# Nanobody substitutions at the surface of a PilZ domain protein

The target was a PilZ domain-containing protein from Rhizobiaceae, possibly one domain of a longer chain. The site was a face of β-strands and nearby loops, where a 126-residue nanobody was modelled with all three binding loops (CDR1 to CDR3) in contact. All structures and binding changes described here were computed, and none was measured experimentally.

Target sequence: MSMVMHLAEAKPGKLTTSYKHYYIERPCRILVVGQHLKTKTKYQCLLRHISIGGAMVDFNAHILLPAHFFLQIDGFQEEIGCSQVHRHNSELGVRFNMQLAPEFLSRLIRMNFTSGLI

Starting nanobody: QVQLVESGGGLVQAGDSLRLSCAASGRTSSLLDLAWFRQAPGKEREFVAAINSVFESIYYADSVRGRFTISKDNAKNTVNLRMNSLKSEDTAIYYCAASPRFLRRRYYRAEAYDYWGQGTQVTVSS

Here is the predicted structure of the unmutated complex.
């Protein structure tokens, strides 16, 4: 039994069908809109994983966030509408209210991979 | 602080279908990776399927790919496993498992999951 489980653990790709997500390490900001849309509170965070429909970010475990806010990734002007779907310590999981444009996601991935670039 | 309860197991004939459900209660908003494992008599628990709540990534063991479908019902806080074309090899106790942490490549490892249900028996007669 242990040898079989050991071998299975050594071959993770053979046991999977997954939706595409990417490991990215990039600064970002969470934008919380105040009452009457008059103020935006900005919090620093670190993007860790992203897909066309959601993201995981590292964020201060001691700050409470509302159910909805915007995410802005460094280098991009887009303010991405988000719904909070997961929170555990410093891990914050969000789903995007609208799927990202595929070309936006492609640009983000290319800017964070150096294969054949610089 | 999370409880998981499986249901839907039973005795069926080979070729039949079953739908298992796992109801989550407690601090369910902390749950990120959810999975089904199974354990046949005399064997260790083996991975069946997993789903990630943020990315909606879905993983299957090769032995069930194409026959089983995992899904999540957010309104009911349930994770479901639809099992089609059942075989005698599918006979096992099926366990629901959940993790508040992003397991990434460790989704198939039972040791990575913090919360477990009591299990539901599935028996497939030939």
């Amino acid at each position: 039994m242990s040898m079989v489980m050991h071998l299975a653990e050594a071959k993770p790709g053979k046991l999977t069908t997954s939706y595409k997500h990417y490991y990215i390490e990039r600064p970002c900001r969470i934008l919380v809109v105040g009452q009457h849309l008059k103020t935006k509170t900005k919090y620093q965070c670190l993007l860790r994983h992203i897909s066309i429909g959601g993201a995981m970010v590292d964020f201060n475990a001691h700050i409470l966030l509302p159910a909805h806010f915007f995410l802005q990734i460094d280098g991009f002007q887009e303010e991405i509408g988000c719904s909070q779907v997961h929170r555990h310590n410093s891990e914050l999981g969000v789903r995007f209210n609208m799927q990202l444009a595929p070309e936006f996601l492609s640009r983000l991935i290319r800017m964070n991979f150096t294969s054949g670039l610089i | 602080q999370v409880q998981l309860v499986e249901s839907g197991g039973g005795l069926v004939q080979a070729g039949d279908s079953l739908r298992l459900s796992c109801a989550a209660s407690g601090r369910t908003s902390s749950l990120l990776d959810l999975a089904w494992f199974r354990q046949a008599p005399g064997k260790e628990r083996e991975f069946v399927a997993a789903i990630n709540s943020v990315f909606e990534s879905i993983y299957y063991a090769d032995s069930v790919r194409g026959r089983f479908t995992i899904s999540k019902d957010n309104a009911k806080n349930t994770v479901n496993l639809r099992m089609n074309s059942l075989k005698s090899e599918d006979t096992a106790i099926y366990y629901c498992a959940a993790s508040p942490r992003f397991l990434r490549r460790r989704y198939y490892r039972a040791e990575a999951y913090d919360y477990w249900g009591q299990g539901t028996q599935v028996t497939v007669s030939s």

Residues were numbered sequentially along each chain, not by an antibody scheme. Substitutions were made only in the nanobody, and each mutant was built on and compared with the best design so far.

## 1. Position 53

The first substitution was serine 53 to arginine, in CDR2. The serine's backbone had formed a hydrogen bond with the target's Arg95.

The result was a predicted gain, and Arg53 was kept. Its long side chain hydrogen-bonded to the backbone of target Val85, while the nanobody's Val54 took over the backbone bond to Arg95. Nanobody Tyr60 and Arg65 also met target Thr16. Arginine probably helped by adding a polar anchor that serine was too short to provide.

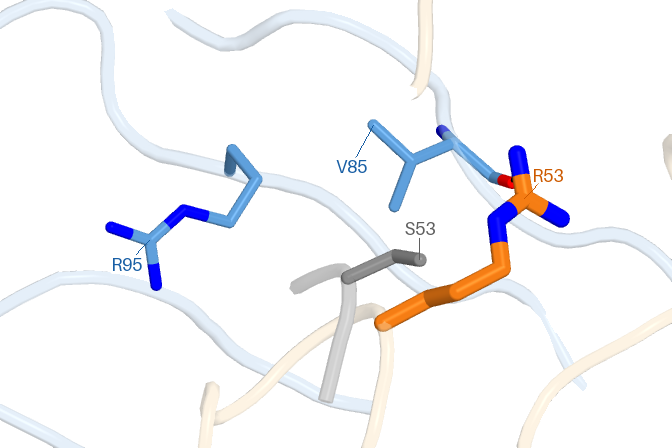
Serine 53 to arginine near target Val85 and Arg95, with the old side chain gray, the new one orange and target residues blue. Throughout, dashed lines are the polar contacts of just the one model drawn; the text follows the consensus of the predictions, so the two can differ.

## 2. Positions 53 and 108

This mutant combined arginine 53 to aspartate with tyrosine 108 to asparagine in CDR3. Arg53 had bonded to the target's Val85 backbone, and Tyr108 had rested against its Pro12.

A large predicted loss followed, with no reliable placement of the nanobody, and the pair was dropped. Aspartate cannot donate arginine's hydrogen bond, and asparagine offers less surface to a proline ring, so either could have contributed.

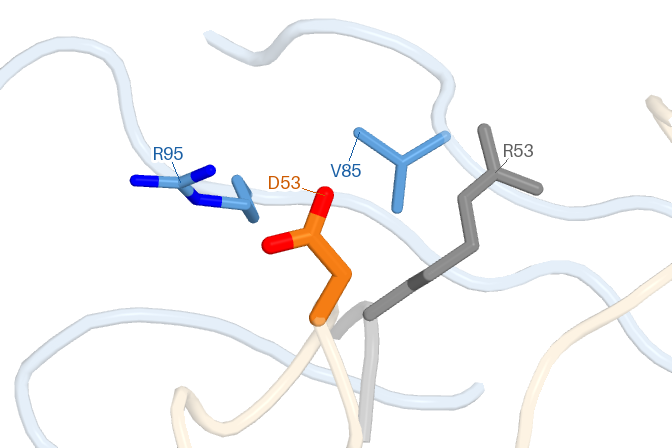
Arginine 53 to aspartate, with target Val85 and Arg95.

## 3. Position 55

Phenylalanine 55 to isoleucine altered a central CDR2 residue. Its ring had lain against target His21, His49, Ile50, Ser51, Gly54, Ala55 and Met56.

The predicted loss was large, and Phe55 stayed. The binding mode became uncertain, perhaps because the smaller, branched side chain could not cover this patch with the surrounding loops as they then were.

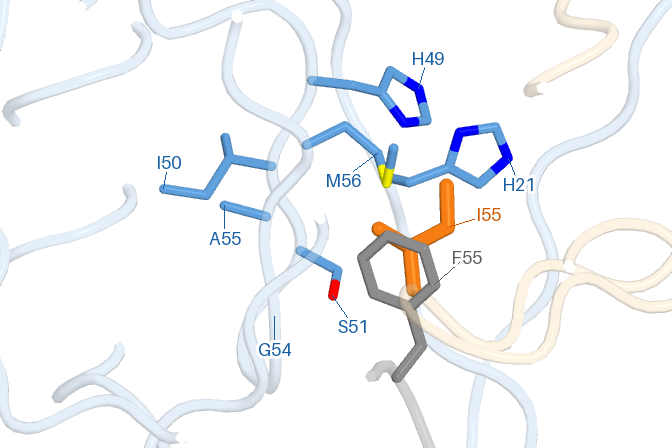
Phenylalanine 55 to isoleucine among target His21, His49, Ile50, Ser51, Gly54, Ala55 and Met56.

## 4. Position 29

In CDR1, serine 29 to arginine replaced a residue joined to target Arg87 by a hydrogen bond between the two backbones.

Predicted binding was essentially unchanged, and the substitution was not retained. Arg29 made the same bond, which suggested that the side chain mattered little here.

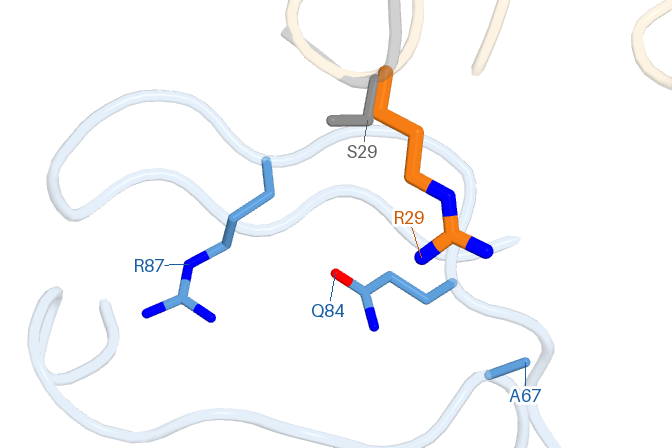
Serine 29 to arginine, with target Ala67, Gln84 and Arg87.

## 5. Position 53

Arginine 53 to leucine put a nonpolar side chain in place of the one bonded to the target's Val85 backbone.

This gave a predicted loss, so Arg53 remained. The backbone bond to target Arg95 moved from nanobody Val54 back to position 53, and nanobody Arg65 left target Thr16. Like serine, leucine did not make the Val85 bond, supporting the inference that this position benefited from a long hydrogen-bond donor.

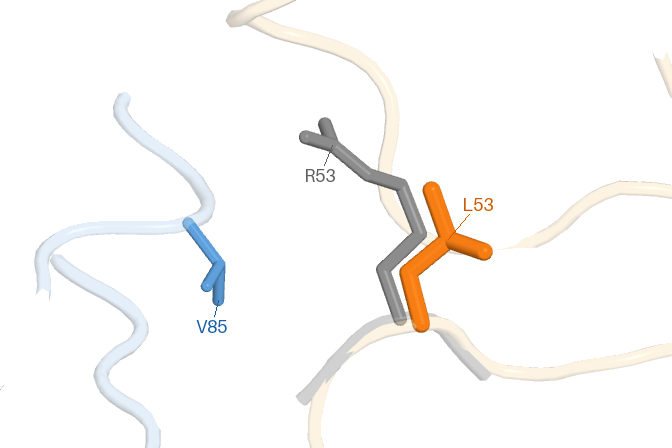
Arginine 53 to leucine beside target Val85.

## 6. Positions 55, 57 and 102

Three substitutions were combined: phenylalanine 55 to isoleucine, serine 57 to glycine and phenylalanine 102 to glutamate. Phe55 had covered the target patch around Ile50 and Met56, Ser57 had grazed target Tyr19 and His21, and Phe102 in CDR3 had leaned on target His21 and His49.

Together they produced a predicted gain and were carried forward. In a shifted pose, Ile55 kept most of the phenylalanine's contacts and added a backbone hydrogen bond to target Ser51, while Gly57 only brushed His21. Glu102 hydrogen-bonded to target His49, touched Met56 and made a backbone bond to Glu91. Nanobody Tyr59 now met target His21 and hydrogen-bonded to Tyr23, although Ser29 lost its bond to target Arg87.

Since Ile55 alone had brought a predicted loss, it apparently needed one or both partners. Glycine's flexibility or glutamate's polar contacts may have let the loops settle differently.

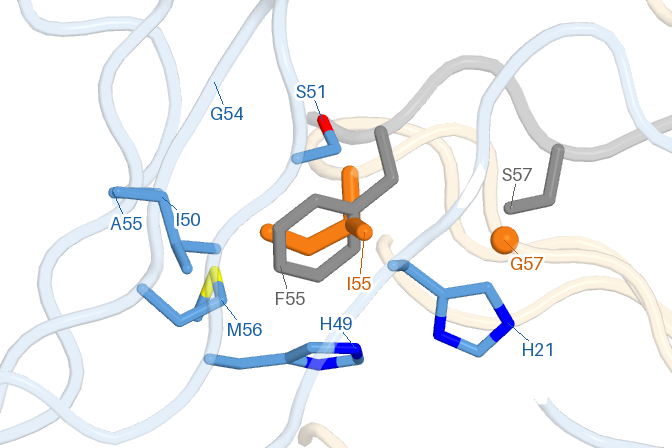
Phenylalanine 55 to isoleucine and serine 57 to glycine, with target His21, His49, Ile50, Ser51, Gly54, Ala55 and Met56.

## 7. Position 55

Isoleucine 55 to phenylalanine restored the original residue. Ile55 had contacted target His21, His49, Ile50, Ala55 and Met56 and bonded through its backbone to Ser51.

The reversion caused a large predicted loss and was discarded. Phe55 still occupied the patch but lacked the Ser51 bond and the His21 contact, and nanobody Tyr59 lost both target His21 and Tyr23. The ring probably fitted the new arrangement poorly, so the preferred shape at position 55 depended on the other substitutions.

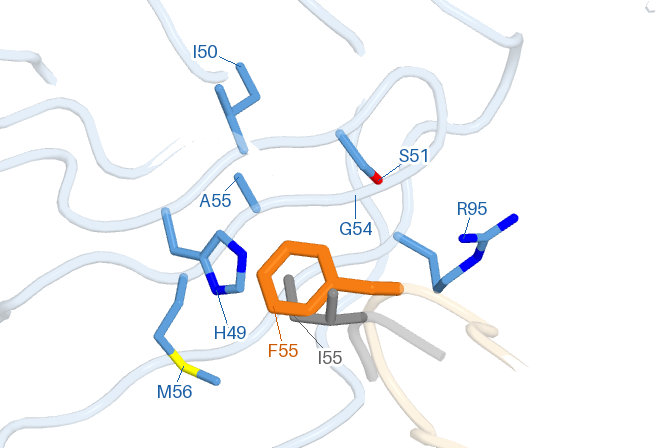
Isoleucine 55 to phenylalanine, with target His49, Ile50, Ser51, Gly54, Ala55, Met56 and Arg95.

## 8. Positions 59 and 102

Tyrosine 59 to methionine was paired with glutamate 102 to isoleucine. Tyr59 had engaged the target's His21 and Tyr23, and Glu102 its His49, Met56 and Glu91.

The mutant showed a large predicted loss and was set aside. No dependable complex emerged. Both substitutions removed hydrogen-bonding groups, a plausible cause, but their effects could not be separated.

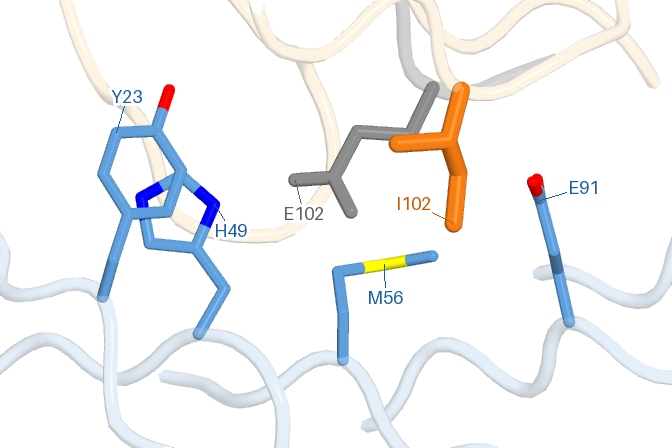
Glutamate 102 to isoleucine, overlaid on the earlier pose with target Tyr23, His49, Met56 and Glu91.

## 9. Positions 29, 30 and 32

CDR1 received serine 29 to glycine, serine 30 to asparagine and leucine 32 to phenylalanine. Both serines had lightly touched target His86, Ser29 also Val85, whereas Leu32 had sat firmly against target Met56 and His86.

The outcome was a large predicted loss, and none was kept. The pose was left unresolved. A bulkier residue 32 may have crowded the target, though the other two substitutions could also have disturbed the loop.

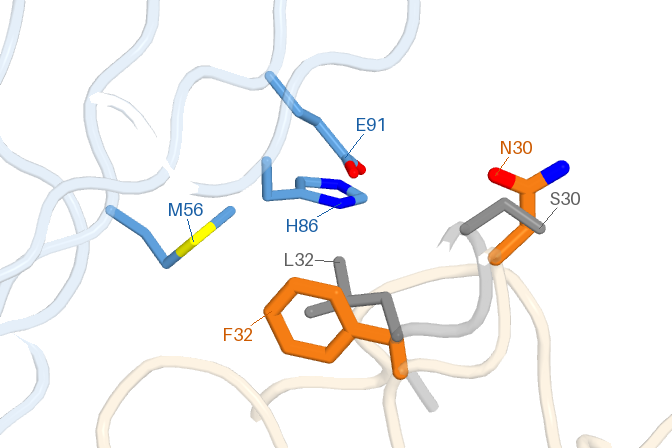
Leucine 32 to phenylalanine and serine 30 to asparagine, with target Met56, His86 and Glu91.

## 10. Positions 54, 101 and 104

This mutant carried valine 54 to phenylalanine, arginine 101 to glutamine and arginine 104 to histidine. Val54 had nestled against target Met56, Val85 and Gly93, with a backbone bond to Arg95. Arg101 had contacted target His88. Arg104 had touched target Tyr23 and bonded to the backbone of Arg48, despite their like charges.

These substitutions led to a large predicted loss and were rejected. The nanobody could not be placed with confidence. Crowding at position 54 and the shorter reach of the new CDR3 residues were both possible causes.

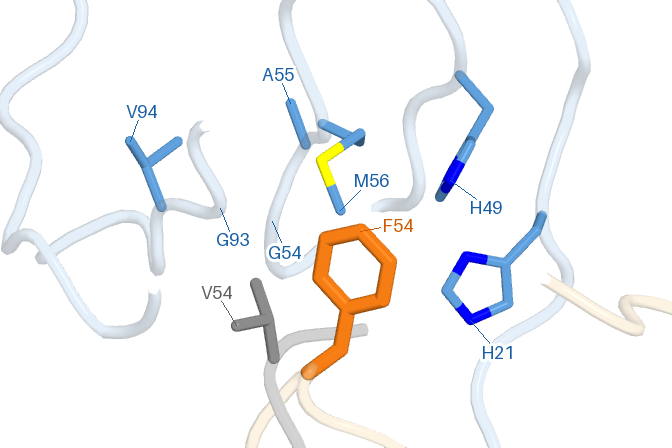
Valine 54 to phenylalanine, with target His21, His49, Gly54, Ala55, Met56, Gly93 and Val94.

## 11. Positions 58 and 107

Isoleucine 58 to leucine in CDR2 accompanied tyrosine 107 to isoleucine in CDR3. Ile58 had skimmed target Thr16, Thr17, Ser18 and His21, and Tyr107 had made no steady contact.

A predicted gain made this the best design so far. The pose shifted and Leu58 settled against target Ser18, while Ile107 made no lasting contact. Leucine's different branching may have suited this edge of the site, but an indirect effect of Ile107 was also possible.

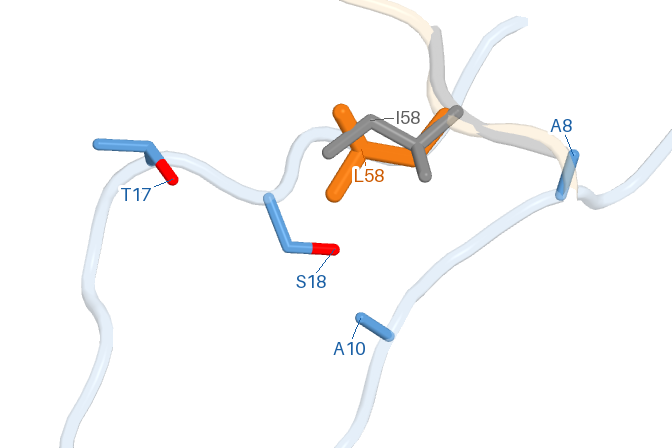
Isoleucine 58 to leucine, with the earlier nanobody overlaid on the new pose near target Ala8, Ala10, Thr17 and Ser18.

## 12. Positions 29 and 112

Serine 29 to arginine was combined with alanine 112 to glutamate in CDR3. Neither original residue had a steady target contact in this design.

There was a large predicted loss, with no convincing pose, and the pair was not adopted. The contacts did not explain this result.

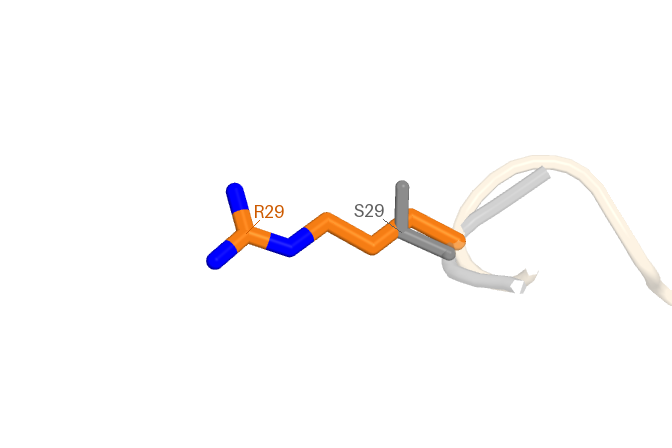
Serine 29 to arginine, overlaid on the earlier pose, with no target residue close enough to draw.

## 13. Position 29

Serine 29 to arginine was then made alone, again replacing a residue without a steady target contact.

It brought neither a clear predicted gain nor a loss, and Ser29 stayed. In a shifted pose, Arg29 grazed target Val85 and His86, and nanobody Val54 reached target Val94. The previous mutant's predicted loss therefore seemed to involve Glu112, alone or together with Arg29.

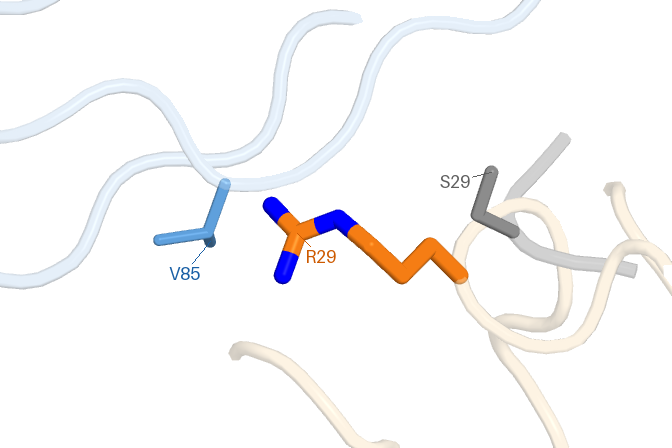
Serine 29 to arginine near target Val85.

## 14. Positions 54, 58 and 102

The substitutions were valine 54 to isoleucine, leucine 58 to arginine and glutamate 102 to isoleucine. Val54 had contacted target Met56, Val85, His86, Gly93 and Arg95. Leu58 had touched target Ser18, and Glu102 had engaged target His49, Met56 and Glu91.

The predicted loss was large, and all three were dropped. No trustworthy binding mode remained. As in mutant 8, Ile102 could not hydrogen-bond to target His49, but the extra bulk at 54 or the charge at 58 might equally have been responsible.

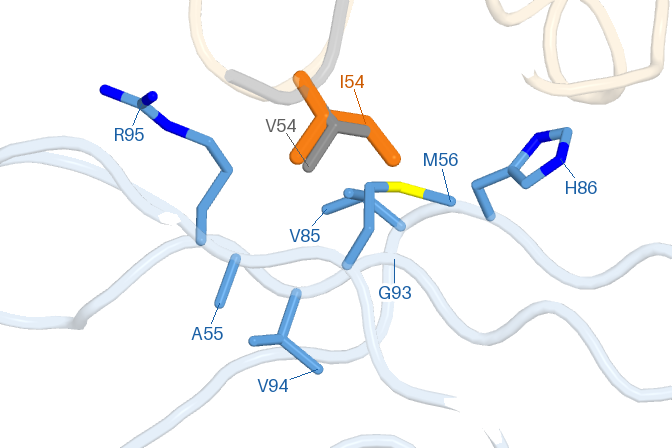
Valine 54 to isoleucine, overlaid on the earlier pose with target Ala55, Met56, Val85, His86, Gly93, Val94 and Arg95.

## 15. Positions 33 and 112

Aspartate 33 to isoleucine in CDR1 was paired with alanine 112 to glutamate. Neither position had been in steady contact with the target.

The pair yielded a predicted gain and was retained. The pose shifted, but neither new residue held a target contact, so any effect was presumably indirect, perhaps through loop shape. Glu112 had now appeared in both a predicted loss and a predicted gain, depending on its partner.

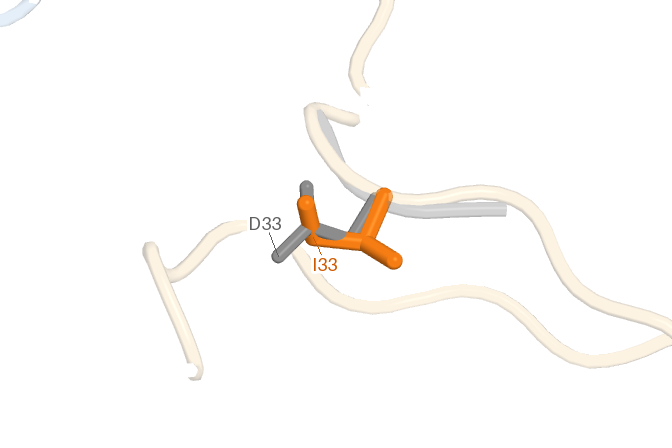
Aspartate 33 to isoleucine, with the earlier nanobody overlaid on the new pose and no target residue close enough to draw.

## 16. Positions 52 and 55

Asparagine 52 to arginine and isoleucine 55 to leucine were made together in CDR2. Asn52 had brushed target His49 and Met56, while Ile55 had filled the adjoining patch and bonded to target Ser51.

A large predicted loss ruled out the pair, and the modelled complex was unreliable. Arginine may have been too large so near the centre of the interface, or leucine's branching may have spoiled the fit.

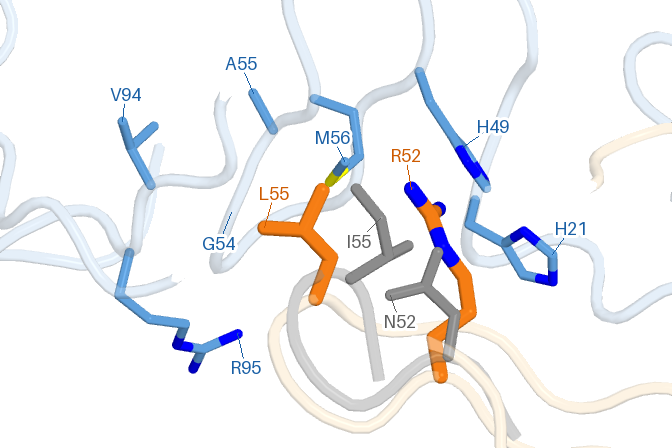
Isoleucine 55 to leucine and asparagine 52 to arginine, overlaid on the earlier pose with target His21, His49, Gly54, Ala55, Met56, Val94 and Arg95.

## 17. Position 54

Valine 54 to proline changed the residue that lay against target Met56, Val85 and Gly93 and bonded through its backbone to Arg95.

The substitution caused a large predicted loss and was not kept. No well-defined pose was found. Proline restricts the backbone and lacks an amide hydrogen, so it probably disrupted the loop geometry behind these contacts.

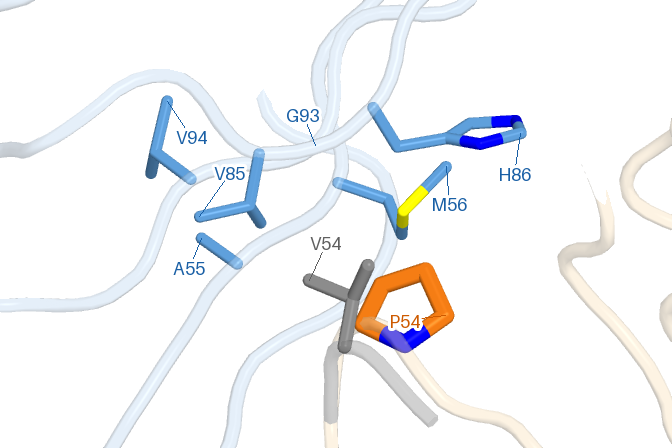
Valine 54 to proline, overlaid on the earlier pose with target Ala55, Met56, Val85, His86, Gly93 and Val94.

## The final design

Mutant 15 was the best overall, with a confidently modelled interface and a large predicted gain over the start. It carried Ile33, Arg53, Ile55, Gly57, Leu58, Glu102, Ile107 and Glu112.

Final nanobody: QVQLVESGGGLVQAGDSLRLSCAASGRTSSLLILAWFRQAPGKEREFVAAINRVIEGLYYADSVRGRFTISKDNAKNTVNLRMNSLKSEDTAIYYCAASPRELRRRIYRAEEYDYWGQGTQVTVSS

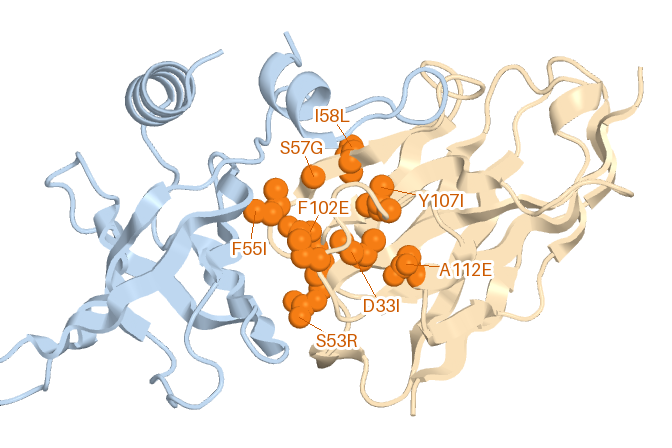
The final complex, with the target pale blue, the nanobody pale orange and side chains that differ from the start as orange spheres.

## What the target favored in a binder

The predictions favored compact hydrophobic side chains around the target's Met56. Nanobody Leu32, Val54 and Ile55 all converged there, with the latter two adding backbone bonds to target Arg95 and Ser51. Isoleucine was preferred at 55 only once Gly57 and Glu102 were present.

Polar contacts surrounded this core. The best supported was the long donor Arg53, which finally bonded to both the target's Val85 backbone and His86. Nanobody Glu102 bonded to target His49, Tyr59 to target Tyr23 and Arg104 to the target's Arg48 backbone, though none was tested alone. Nanobody Glu56 formed a salt bridge with target Arg95, and Pro100 and Arg101 lay against target His88.

The predictions argued against proline at nanobody position 54, leucine at 53 and phenylalanine at 55 in the rearranged interface. Less certainly, because the evidence came from combined substitutions, they disfavored extra bulk at 32, 52 or 54 and the removal of hydrogen-bonding groups at 59 or 102.